Target, the UPF0122 protein GX082_06655 from Eubacteriales (possibly one domain of it): MDMKEVVRIGLLMDLYENLLTERQRDIMHQYINEDFSLNEISELTGVTRQAAHDTVKKSIHRLERFEKALGLIKHNDELRQKLKNIKEKLNDAGVRIADKELDELISEI

Starting binder, a nanobody (VHH): QVQLQESGGGLVQAGGSLRLSCAASGSTFSFNVMGWYRQAPGKQRELVAVISSGRPLYADSVKGRFTISRDNAKNTVYLQMDSLRPEDTAVYYCNAAGGEDGEVEYWGQGTQVTVSS

This is the structural model for those sequences.
């Protein structure tokens, strides 16, 4: 799994992890956030290494289906870009009074 | 064994309302996630609304018109459909996932909703 995939899966988890089953969410946290190997996950959960791998694969597929249907990553990216463009236009006009509030809003998305 | 049964479908005129219900039987636990999908003739099944412990989420096509809710004591999910349009015509499927075993996803048999102009 390359770094772009890891970053994307992290974004999907931030938005959709509550839509996974509890087992799926827990295994995904171990695999992605805590960097546990499939063997370590197998030992912790009591399932086989292949079952842990299948859960990770099914969970990623489920997250991607939600993004295809709901589009929250795409929407947040578009909104963030619009806010950055507004900030750039204000800065080009010499107006920086809103920079802190714009930066805070961008970071919350 | 867990079974999901939808009800509340039917024929309604455009602008009208329907309330779908989906009861889960054969389970002693509440599901982490429940939701509604729909499939119109010749189209792929699509997500309509989903609810977990957090806020509900809706497809753009139904935002502001449909409301998903759940009653965990009854293991039941609802879809209130207002301001119905002919393009809402589809078979609506209940979906549920999670619970004590953690990995299982269940689907209902579907209920037909037909919106006439």
């Amino acid at each position: 799994m390359d770094m772009k995939e890891v970053v994307r899966i992290g974004l999907l988890m931030d938005l959709y992890e509550n839509l996974l089953t509890e087992r799926q969410r827990d295994i995904m946290h171990q695999y992605i956030n805590e960097d546990f190997s499939l063997n370590e996950i197998s030992e912790l959960t009591g399932v086989t290494r292949q079952a842990a791998h299948d859960t990770v694969k099914k969970s990623i597929h489920r997250l991607e289906r939600f993004e295809k249907a709901l589009g929250l990553i795409k929407h947040n990216d578009e909104l963030r870009q619009k806010l950055k463009n507004i900030k750039e236009k204000l800065n080009d006009a010499g107006v920086r009074i809103a920079d802190k509030e714009l930066d805070e809003l961008i970071s919350e998305i | 064994q867990v079974q999901l049964q939808e009800s509340g479908g039917g024929l309604v005129q455009a602008g009208g309302s329907l309330r779908l219900s989906c009861a889960a039987s054969g389970s002693t636990f509440s599901f982490n996630v429940m939701g509604w999908y729909r499939q119109a003739p010749g189209k792929q099944r699509e997500l309509v609304a989903v609810i977990s412990s957090g806020r509900p989420l809706y497809a753009d096509s139904v935002k502001g018109r449909f409301t998903i809710s759940r009653d965990n004591a009854k293991n039941t999910v609802y879809l209130q459909m207002d301001s119905l349009r002919p393009e809402d015509t589809a078979v609506y499927y209940c979906n549920a996932a999670g619970g004590e075993d953690g990995e299982v996803e269940y689907w209902g048999q579907g209920t037909q909703v037909t919106v006439s102009s």

The site is mostly helical, with a hydrophobic patch bordered by polar and charged residues. The binder's Val33 (CDR1) and Val50 (CDR2) rest on target Leu19, while its framework Leu47 covers target Phe66, Ala69 and Leu70. CDR2 also meets target Asn18, Leu70 and Leu72, and the acidic CDR3 reaches target Thr21, Arg23, Thr55 and Arg62.

All structures and binding outcomes here are computed, with none measured in the lab. Numbering runs sequentially along each chain and follows no antibody scheme. Each round changes binder residues in the running best, initially the starting design.

## Round 1: position 50

Val50 to Tyr puts an aromatic ring in place of the small side chain resting on target Leu19. Compared with the running best, the binder carrying it shows a large predicted loss of affinity. It has no reliable placement on the target, possibly because the ring needs more room than Leu19 leaves.

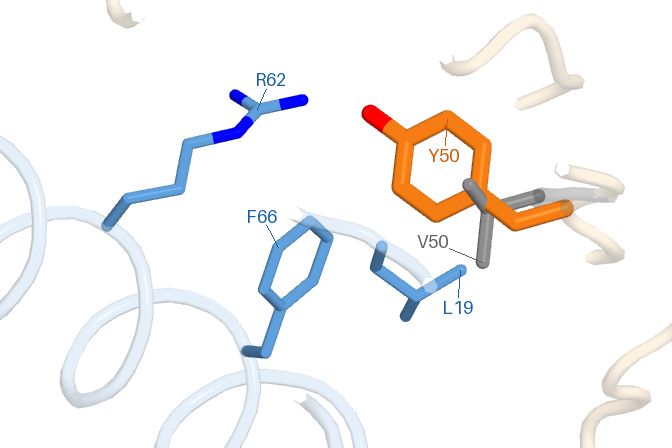
Val50 to Tyr beside target Leu19, Arg62 and Phe66, with the old side chain gray, the new one orange and target residues blue. Each close-up shows one of several predicted models, with close polar atoms joined by dashes; the text goes by what most predictions agree on, which may be fewer bonds.

## Round 2: positions 100 and 103

Glu100 to Ala comes with Glu103 to Asp. Glu100 has no consistent target contact, whereas Glu103 lies against target Arg23 and hydrogen-bonds to Thr55. Computed binding is about unaltered, and neither change is kept. Ala100 finds no partner, and Asp103 only grazes target Thr21, Arg23 and Gln24, suggesting that glutamate's particular contacts at 103 are dispensable.

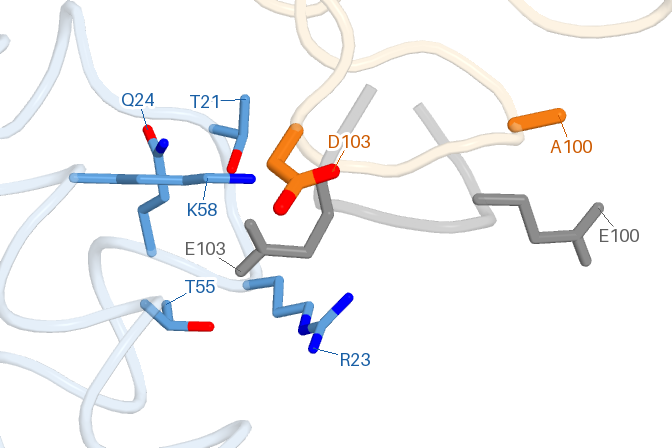
Glu103 to Asp and Glu100 to Ala, with target Thr21, Arg23, Gln24 and Thr55.

## Round 3: position 52

Ser52 to Phe enlarges a CDR2 residue that sits against target Asn18. It is predicted to make a far poorer binder than the running best. No dependable complex emerges, and a plausible reason is that this loop runs too close to the target to accommodate a ring.

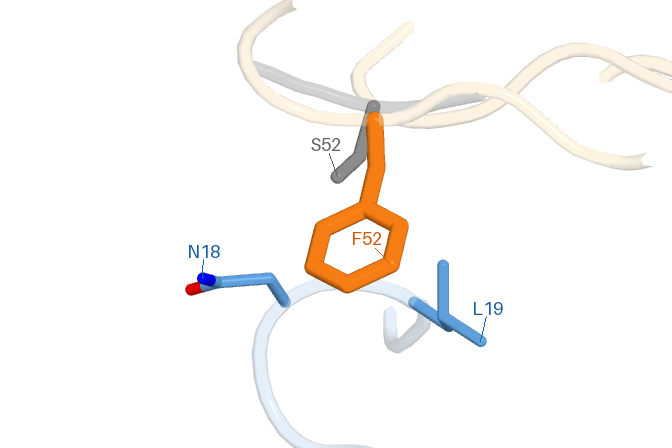
Ser52 to Phe, overlaid on the earlier pose beside target Asn18 and Leu19.

## Round 4: positions 33 and 102

Val33 to Ala trims a contact with target Leu19, and Gly102 to Phe replaces a residue whose backbone hydrogen-bonds to target Thr21. The pair strongly reduces modelled affinity and leaves the binder's position uncertain. Lost hydrophobic contact or a crowded CDR3 could be responsible, but the two cannot be separated.

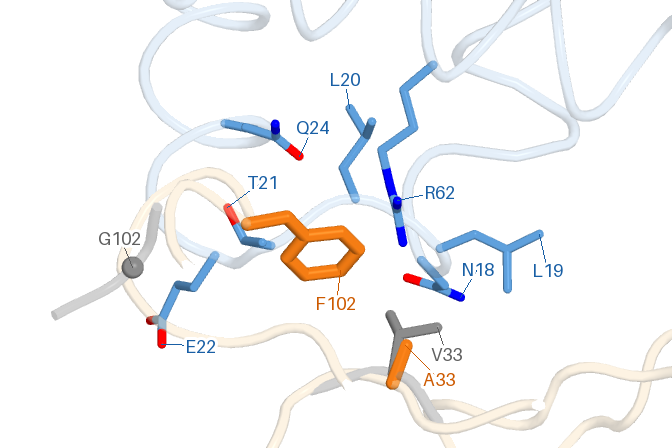
Gly102 to Phe and Val33 to Ala, overlaid on the earlier pose near target Leu19 and Thr21.

## Round 5: positions 32 and 103

Asn32 to Arg alters a CDR1 residue that brushes target Leu20, Glu22 and Arg25. Alongside it, Glu103 to Gln neutralizes the acid touching target Arg23 and Thr55. Against the running best, predicted binding is judged far worse, with no trustworthy contacts to inspect. Both changes make the binder more positive, which may be unwelcome near the target's arginines.

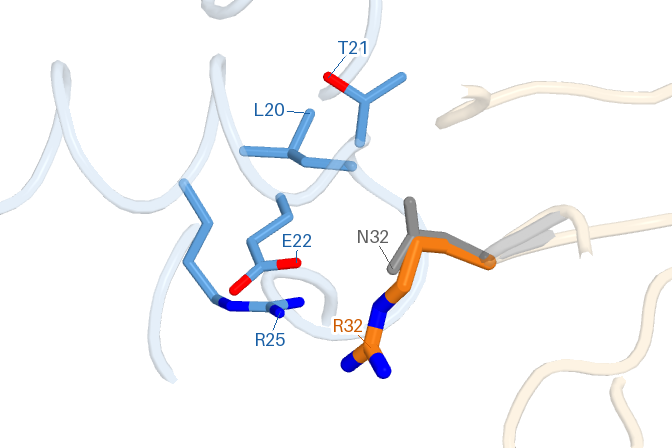
Asn32 to Arg, overlaid on the earlier pose near target Leu20, Thr21, Glu22 and Arg25.

## Round 6: position 101

Asp101 to Ser removes a CDR3 charge that only skims target Arg23. The variant's predicted affinity stays about level with the running best, so it is set aside. Ser101 makes no lasting contact, and a new hydrogen bond from binder Asn32 to the backbone of target Leu20 brings no evident benefit.

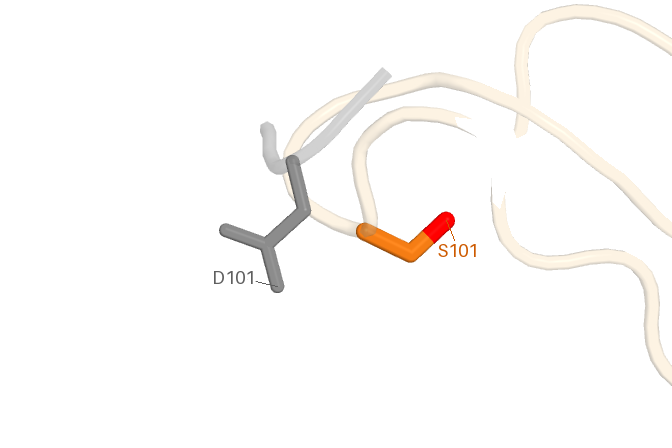
Asp101 to Ser, with no target residue near enough to draw.

## Round 7: position 101

Asp101 to Gln tries a longer neutral side chain at the same glancing contact with target Arg23. Compared with the running best, this binder shows essentially no change in predicted affinity and is not kept. Gln101 has no steady partner, and binder Asn32 again bonds to the backbone of target Leu20. Position 101 appears peripheral.

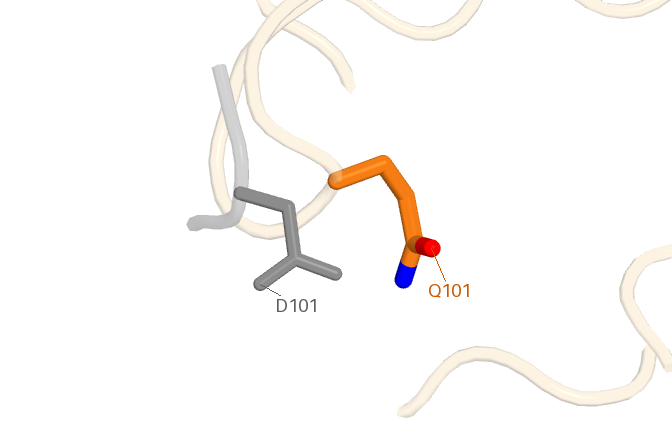
Asp101 to Gln, with the old binder overlaid on the new pose and no target residue close enough to show.

## Round 8: position 50

Val50 to Trp places the largest side chain at the contact with target Leu19. Computed binding is far weaker, and the binder finds no convincing seat. Together with the tyrosine result, this suggests that space at position 50 is limited, even for a hydrophobic residue.

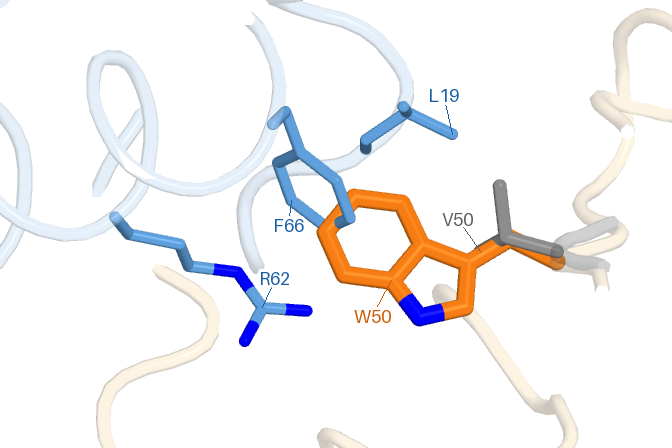
Val50 to Trp, overlaid on the earlier pose beside target Leu19, Arg62 and Phe66.

## Round 9: position 103

Glu103 to Arg reverses the charge of the residue touching target Arg23 and Thr55. This is predicted to leave a much poorer binder than the running best, with no well-defined complex. Since aspartate is tolerated here, repulsion from target Arg23 or the added bulk is a likely cause.

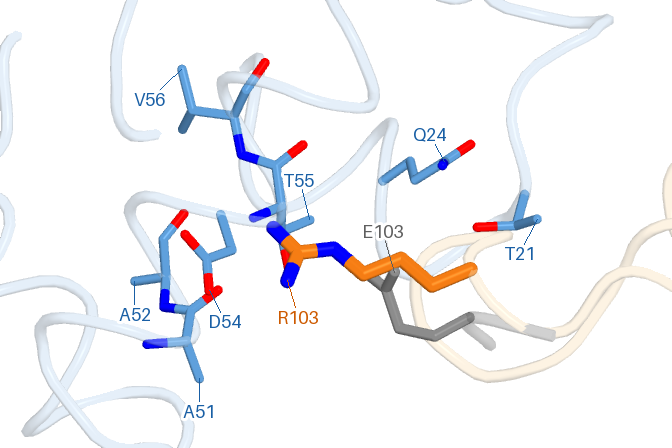
Glu103 to Arg, overlaid on the earlier pose near target Thr21, Gln24, Asp54 and Thr55.

## Round 10: positions 50 and 57

Val50 to Thr and Leu57 to Asn make two CDR2 residues polar. The valine contacts target Leu19, and the leucine contacts target Leu70 and Leu72. Together the changes sharply reduce modelled affinity, and the binding geometry becomes unclear. Polar groups probably suit this leucine-rich surface poorly, though neither change is tested alone.

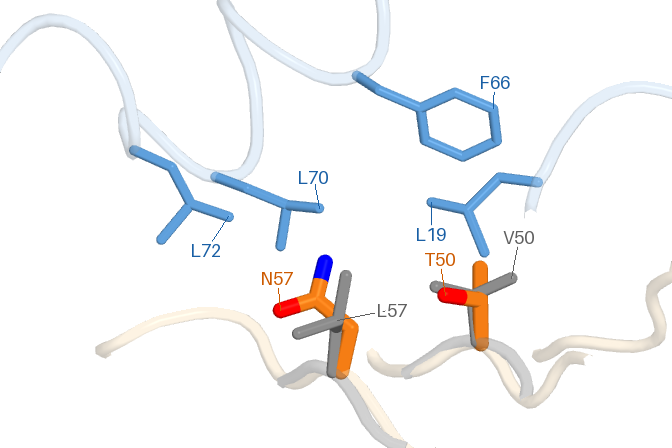
Leu57 to Asn and Val50 to Thr, overlaid on the earlier pose with target Leu19, Phe66, Leu70 and Leu72.

## Round 11: position 58

Tyr58 to His puts a smaller, more polar ring at a CDR2 position in faint contact with target Leu70. Its predicted binding is judged worse than that of the running best, and its placement is unreliable. So light a contact does not explain the loss.

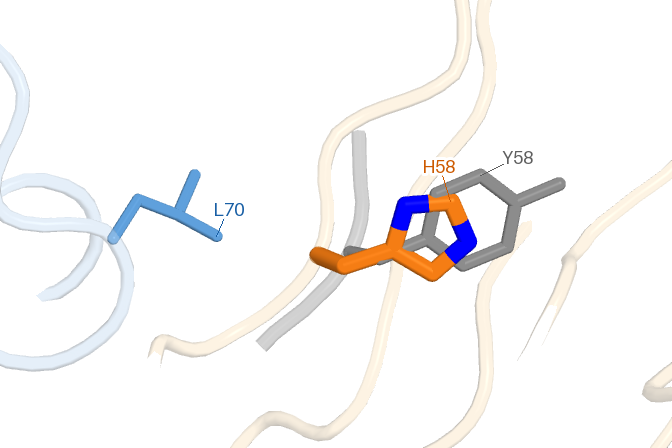
Tyr58 to His beside target Leu70.

## Round 12: position 32

Asn32 to Asp swaps an amide for a similarly sized acid where the binder lightly meets target Leu20, Glu22 and Arg25. The variant's predicted affinity rises, and it becomes the running best.

Asp32 settles against target Thr21 and Glu22 and hydrogen-bonds to the Glu22 backbone. Elsewhere, binder Ser52 trades its packing against target Asn18 for a hydrogen bond to that residue's backbone, and binder Glu105 gains a salt bridge to target Arg65. Target Glu22 begins a helix, where exposed backbone NH groups often welcome a short carboxylate. That may outweigh the nearby negative charge of Glu22 itself.

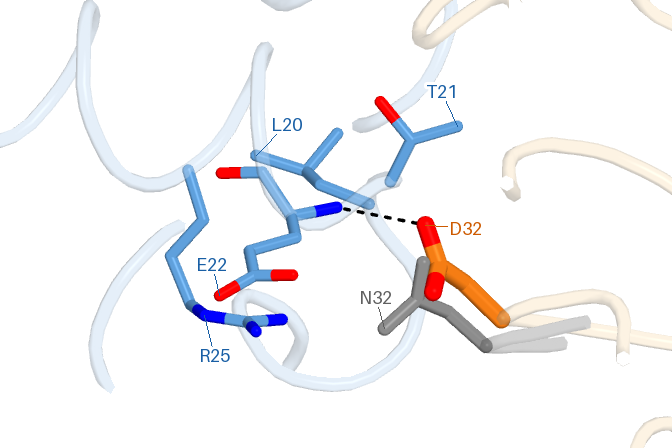
Asn32 to Asp beside target Leu20, Thr21, Glu22 and Arg25.

## Round 13: positions 32 and 57

Asp32 to Asn restores the amide at the contact with target Thr21 and Glu22, while Leu57 to Pro replaces a side chain now lying on target Leu19 and Leu70. Compared with the running best, this binder shows a large predicted loss of affinity and no settled orientation. The reversal presumably gives back the previous gain, and proline may also distort CDR2.

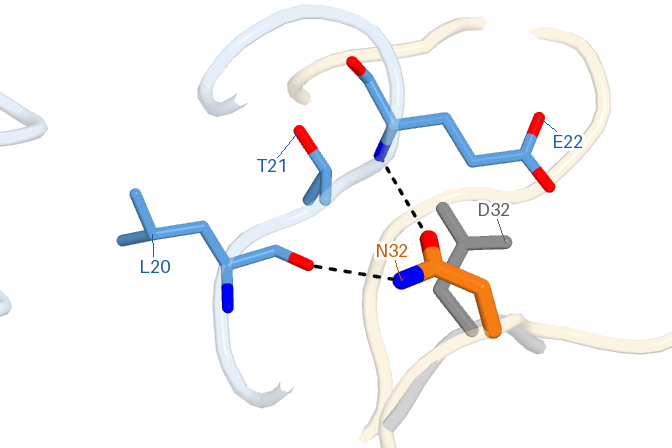
Asp32 to Asn beside target Leu20, Thr21 and Glu22.

## Round 14: positions 29 and 100

Phe29 to Ser in CDR1 and Glu100 to Gly in CDR3 replace residues with no consistent target contact. Computed binding is tighter, and both changes join Asp32 in the running best. Neither new residue engages the target steadily, and binder Leu57 loses its contact with target Leu19, so the contacts do not explain the gain. Either change, or both, might act through loop shape.

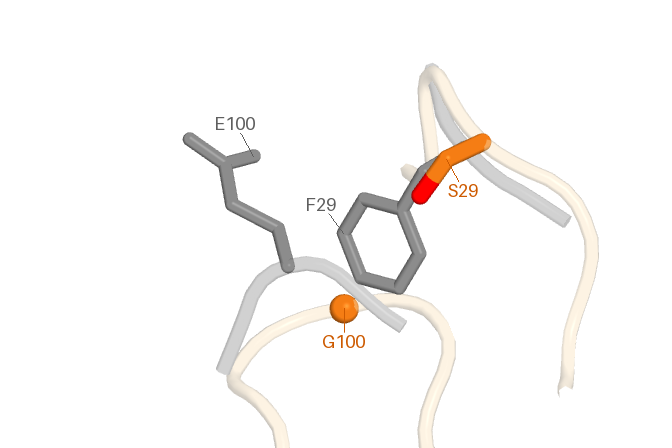
Phe29 to Ser and Glu100 to Gly, with no target residue near enough to draw.

## Round 15: positions 52 and 105

Ser52 to Lys lengthens the residue bonded to the backbone of target Asn18, and Glu105 to Gln neutralizes the salt-bridge partner of target Arg62 and Arg65. The pair is predicted to make a far poorer binder than the running best, with no credible bound arrangement. Crowding at 52 and lost charge pairing at 105 are both plausible causes.

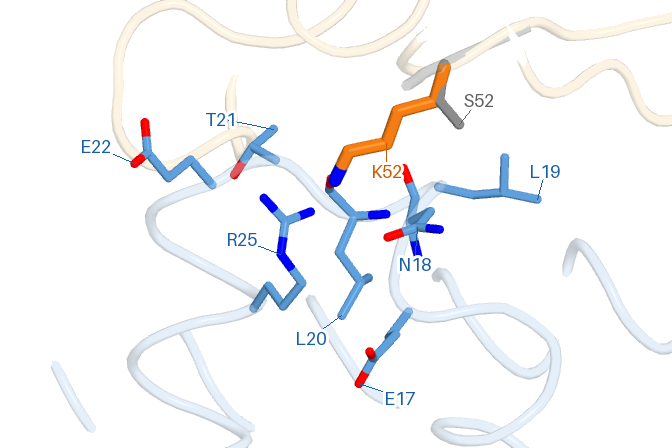
Ser52 to Lys, overlaid on the earlier pose near target Asn18, Leu19 and Arg25.

## Round 16: position 32

Asp32 to Arg replaces the acid that touches target Thr21 and bonds to the Glu22 backbone. The change greatly reduces modelled affinity and leaves the new contacts undetermined. Although arginine might be expected to pair with target Glu22, the position seems to favor a short hydrogen-bond acceptor, and nearby target Arg25 may repel a positive charge.

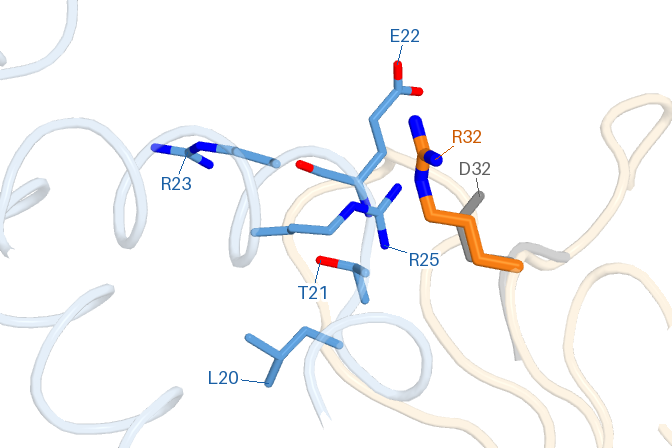
Asp32 to Arg, overlaid on the earlier pose near target Thr21, Glu22, Arg23 and Arg25.

## Round 17: position 103

Glu103 to Asp shortens the acid that rests against target Thr55 and hydrogen-bonds to it. Predicted binding is judged about equivalent to the running best, so Glu103 stays. Asp103 instead touches target Gln24 and forms a salt bridge with target Lys58, apparently an even trade.

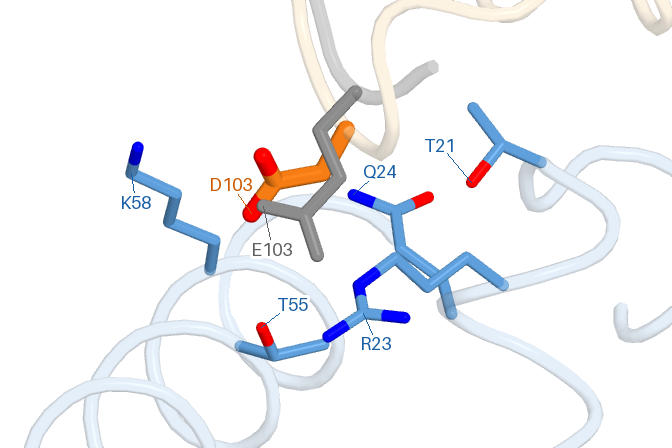
Glu103 to Asp among target Gln24, Thr55 and Lys58.

## Round 18: positions 32 and 105

Asp32 to Leu removes the carboxylate bonded to the backbone of target Glu22, and Glu105 to Asp shortens the link to target Arg62 and Arg65. Expected affinity sinks far below the running best, and the complex is poorly defined. Leucine's side chain cannot hydrogen-bond, and aspartate may not reach the arginines, so either could contribute.

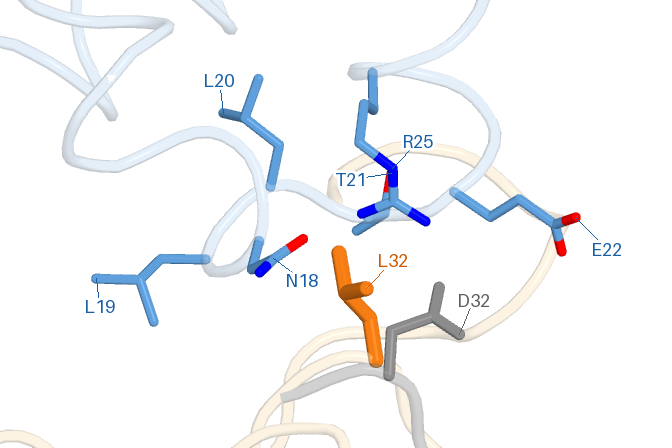
Asp32 to Leu, overlaid on the earlier pose near target Leu20, Thr21, Glu22 and Arg25.

## Round 19: positions 33 and 52

Val33 to Leu and Ser52 to Tyr enlarge the residues contacting target Leu19 and Asn18, respectively. Compared with the running best, this binder shows a large predicted loss of affinity and cannot be placed with confidence. Given the phenylalanine result, a ring at 52 may be enough to explain it, leaving the effect of Leu33 unknown.

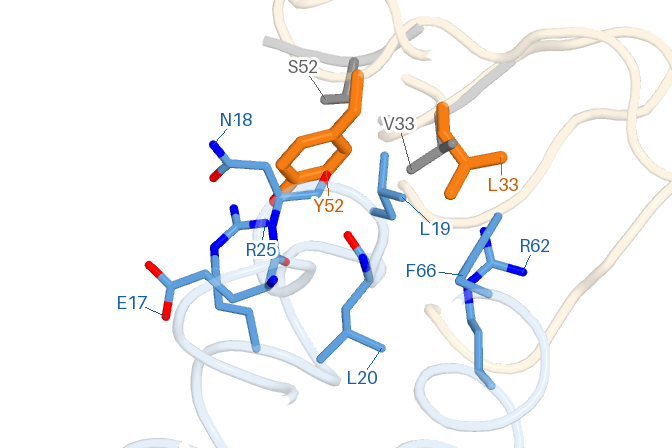
Ser52 to Tyr and Val33 to Leu, overlaid on the earlier pose near target Asn18, Leu19 and Phe66.

## The resulting design

The best design overall comes from round 14 and carries Phe29 to Ser, Asn32 to Asp and Glu100 to Gly. It is predicted to bind far better than the start, with moderate confidence in its modelled interface.

Final sequence: QVQLQESGGGLVQAGGSLRLSCAASGSTSSFDVMGWYRQAPGKQRELVAVISSGRPLYADSVKGRFTISRDNAKNTVYLQMDSLRPEDTAVYYCNAAGGGDGEVEYWGQGTQVTVSS

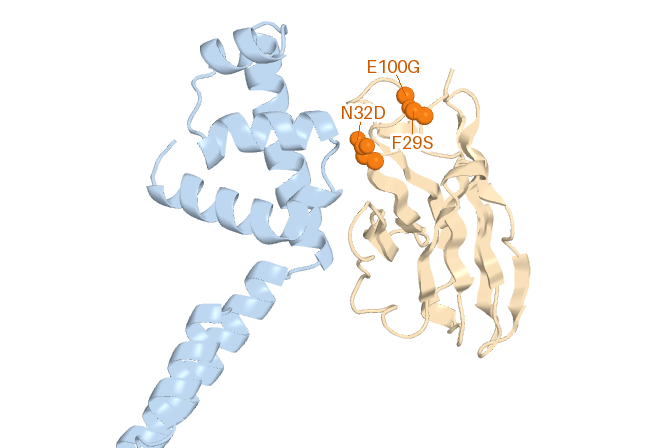
The whole final complex, with the target pale blue, the binder pale orange and side chains that differ from the start as orange spheres.

## What this target wants from a binder

The predictions favor a compact aliphatic center. Binder Val33, Leu47, Val50 and Leu57 cover target Leu19, Phe66, Ala69 and Leu70, while the small Ser52 bonds to the backbone of target Asn18.

Around that center, they favor acids. The clearest case is binder Asp32, bonded to the backbone of target Glu22. Binder position 103 accepts Glu or Asp, and Glu105 pairs with target Arg62 and Arg65. The binder's framework Tyr37 also hydrogen-bonds to target Arg65, though it and Leu47 are untested. Away from the contacts, binder Ser29 and Gly100 are favored as a pair, and position 101 tolerates Ser or Gln.

The predictions disfavor aromatic rings at binder positions 50 and 52, arginine at 32 or 103 and, less severely, histidine at 58. Changes at 33, 57, 102 and 105 appear only in pairs with much weaker predicted binding, so the cautious choice is to keep Val, Leu, Gly and Glu there, respectively.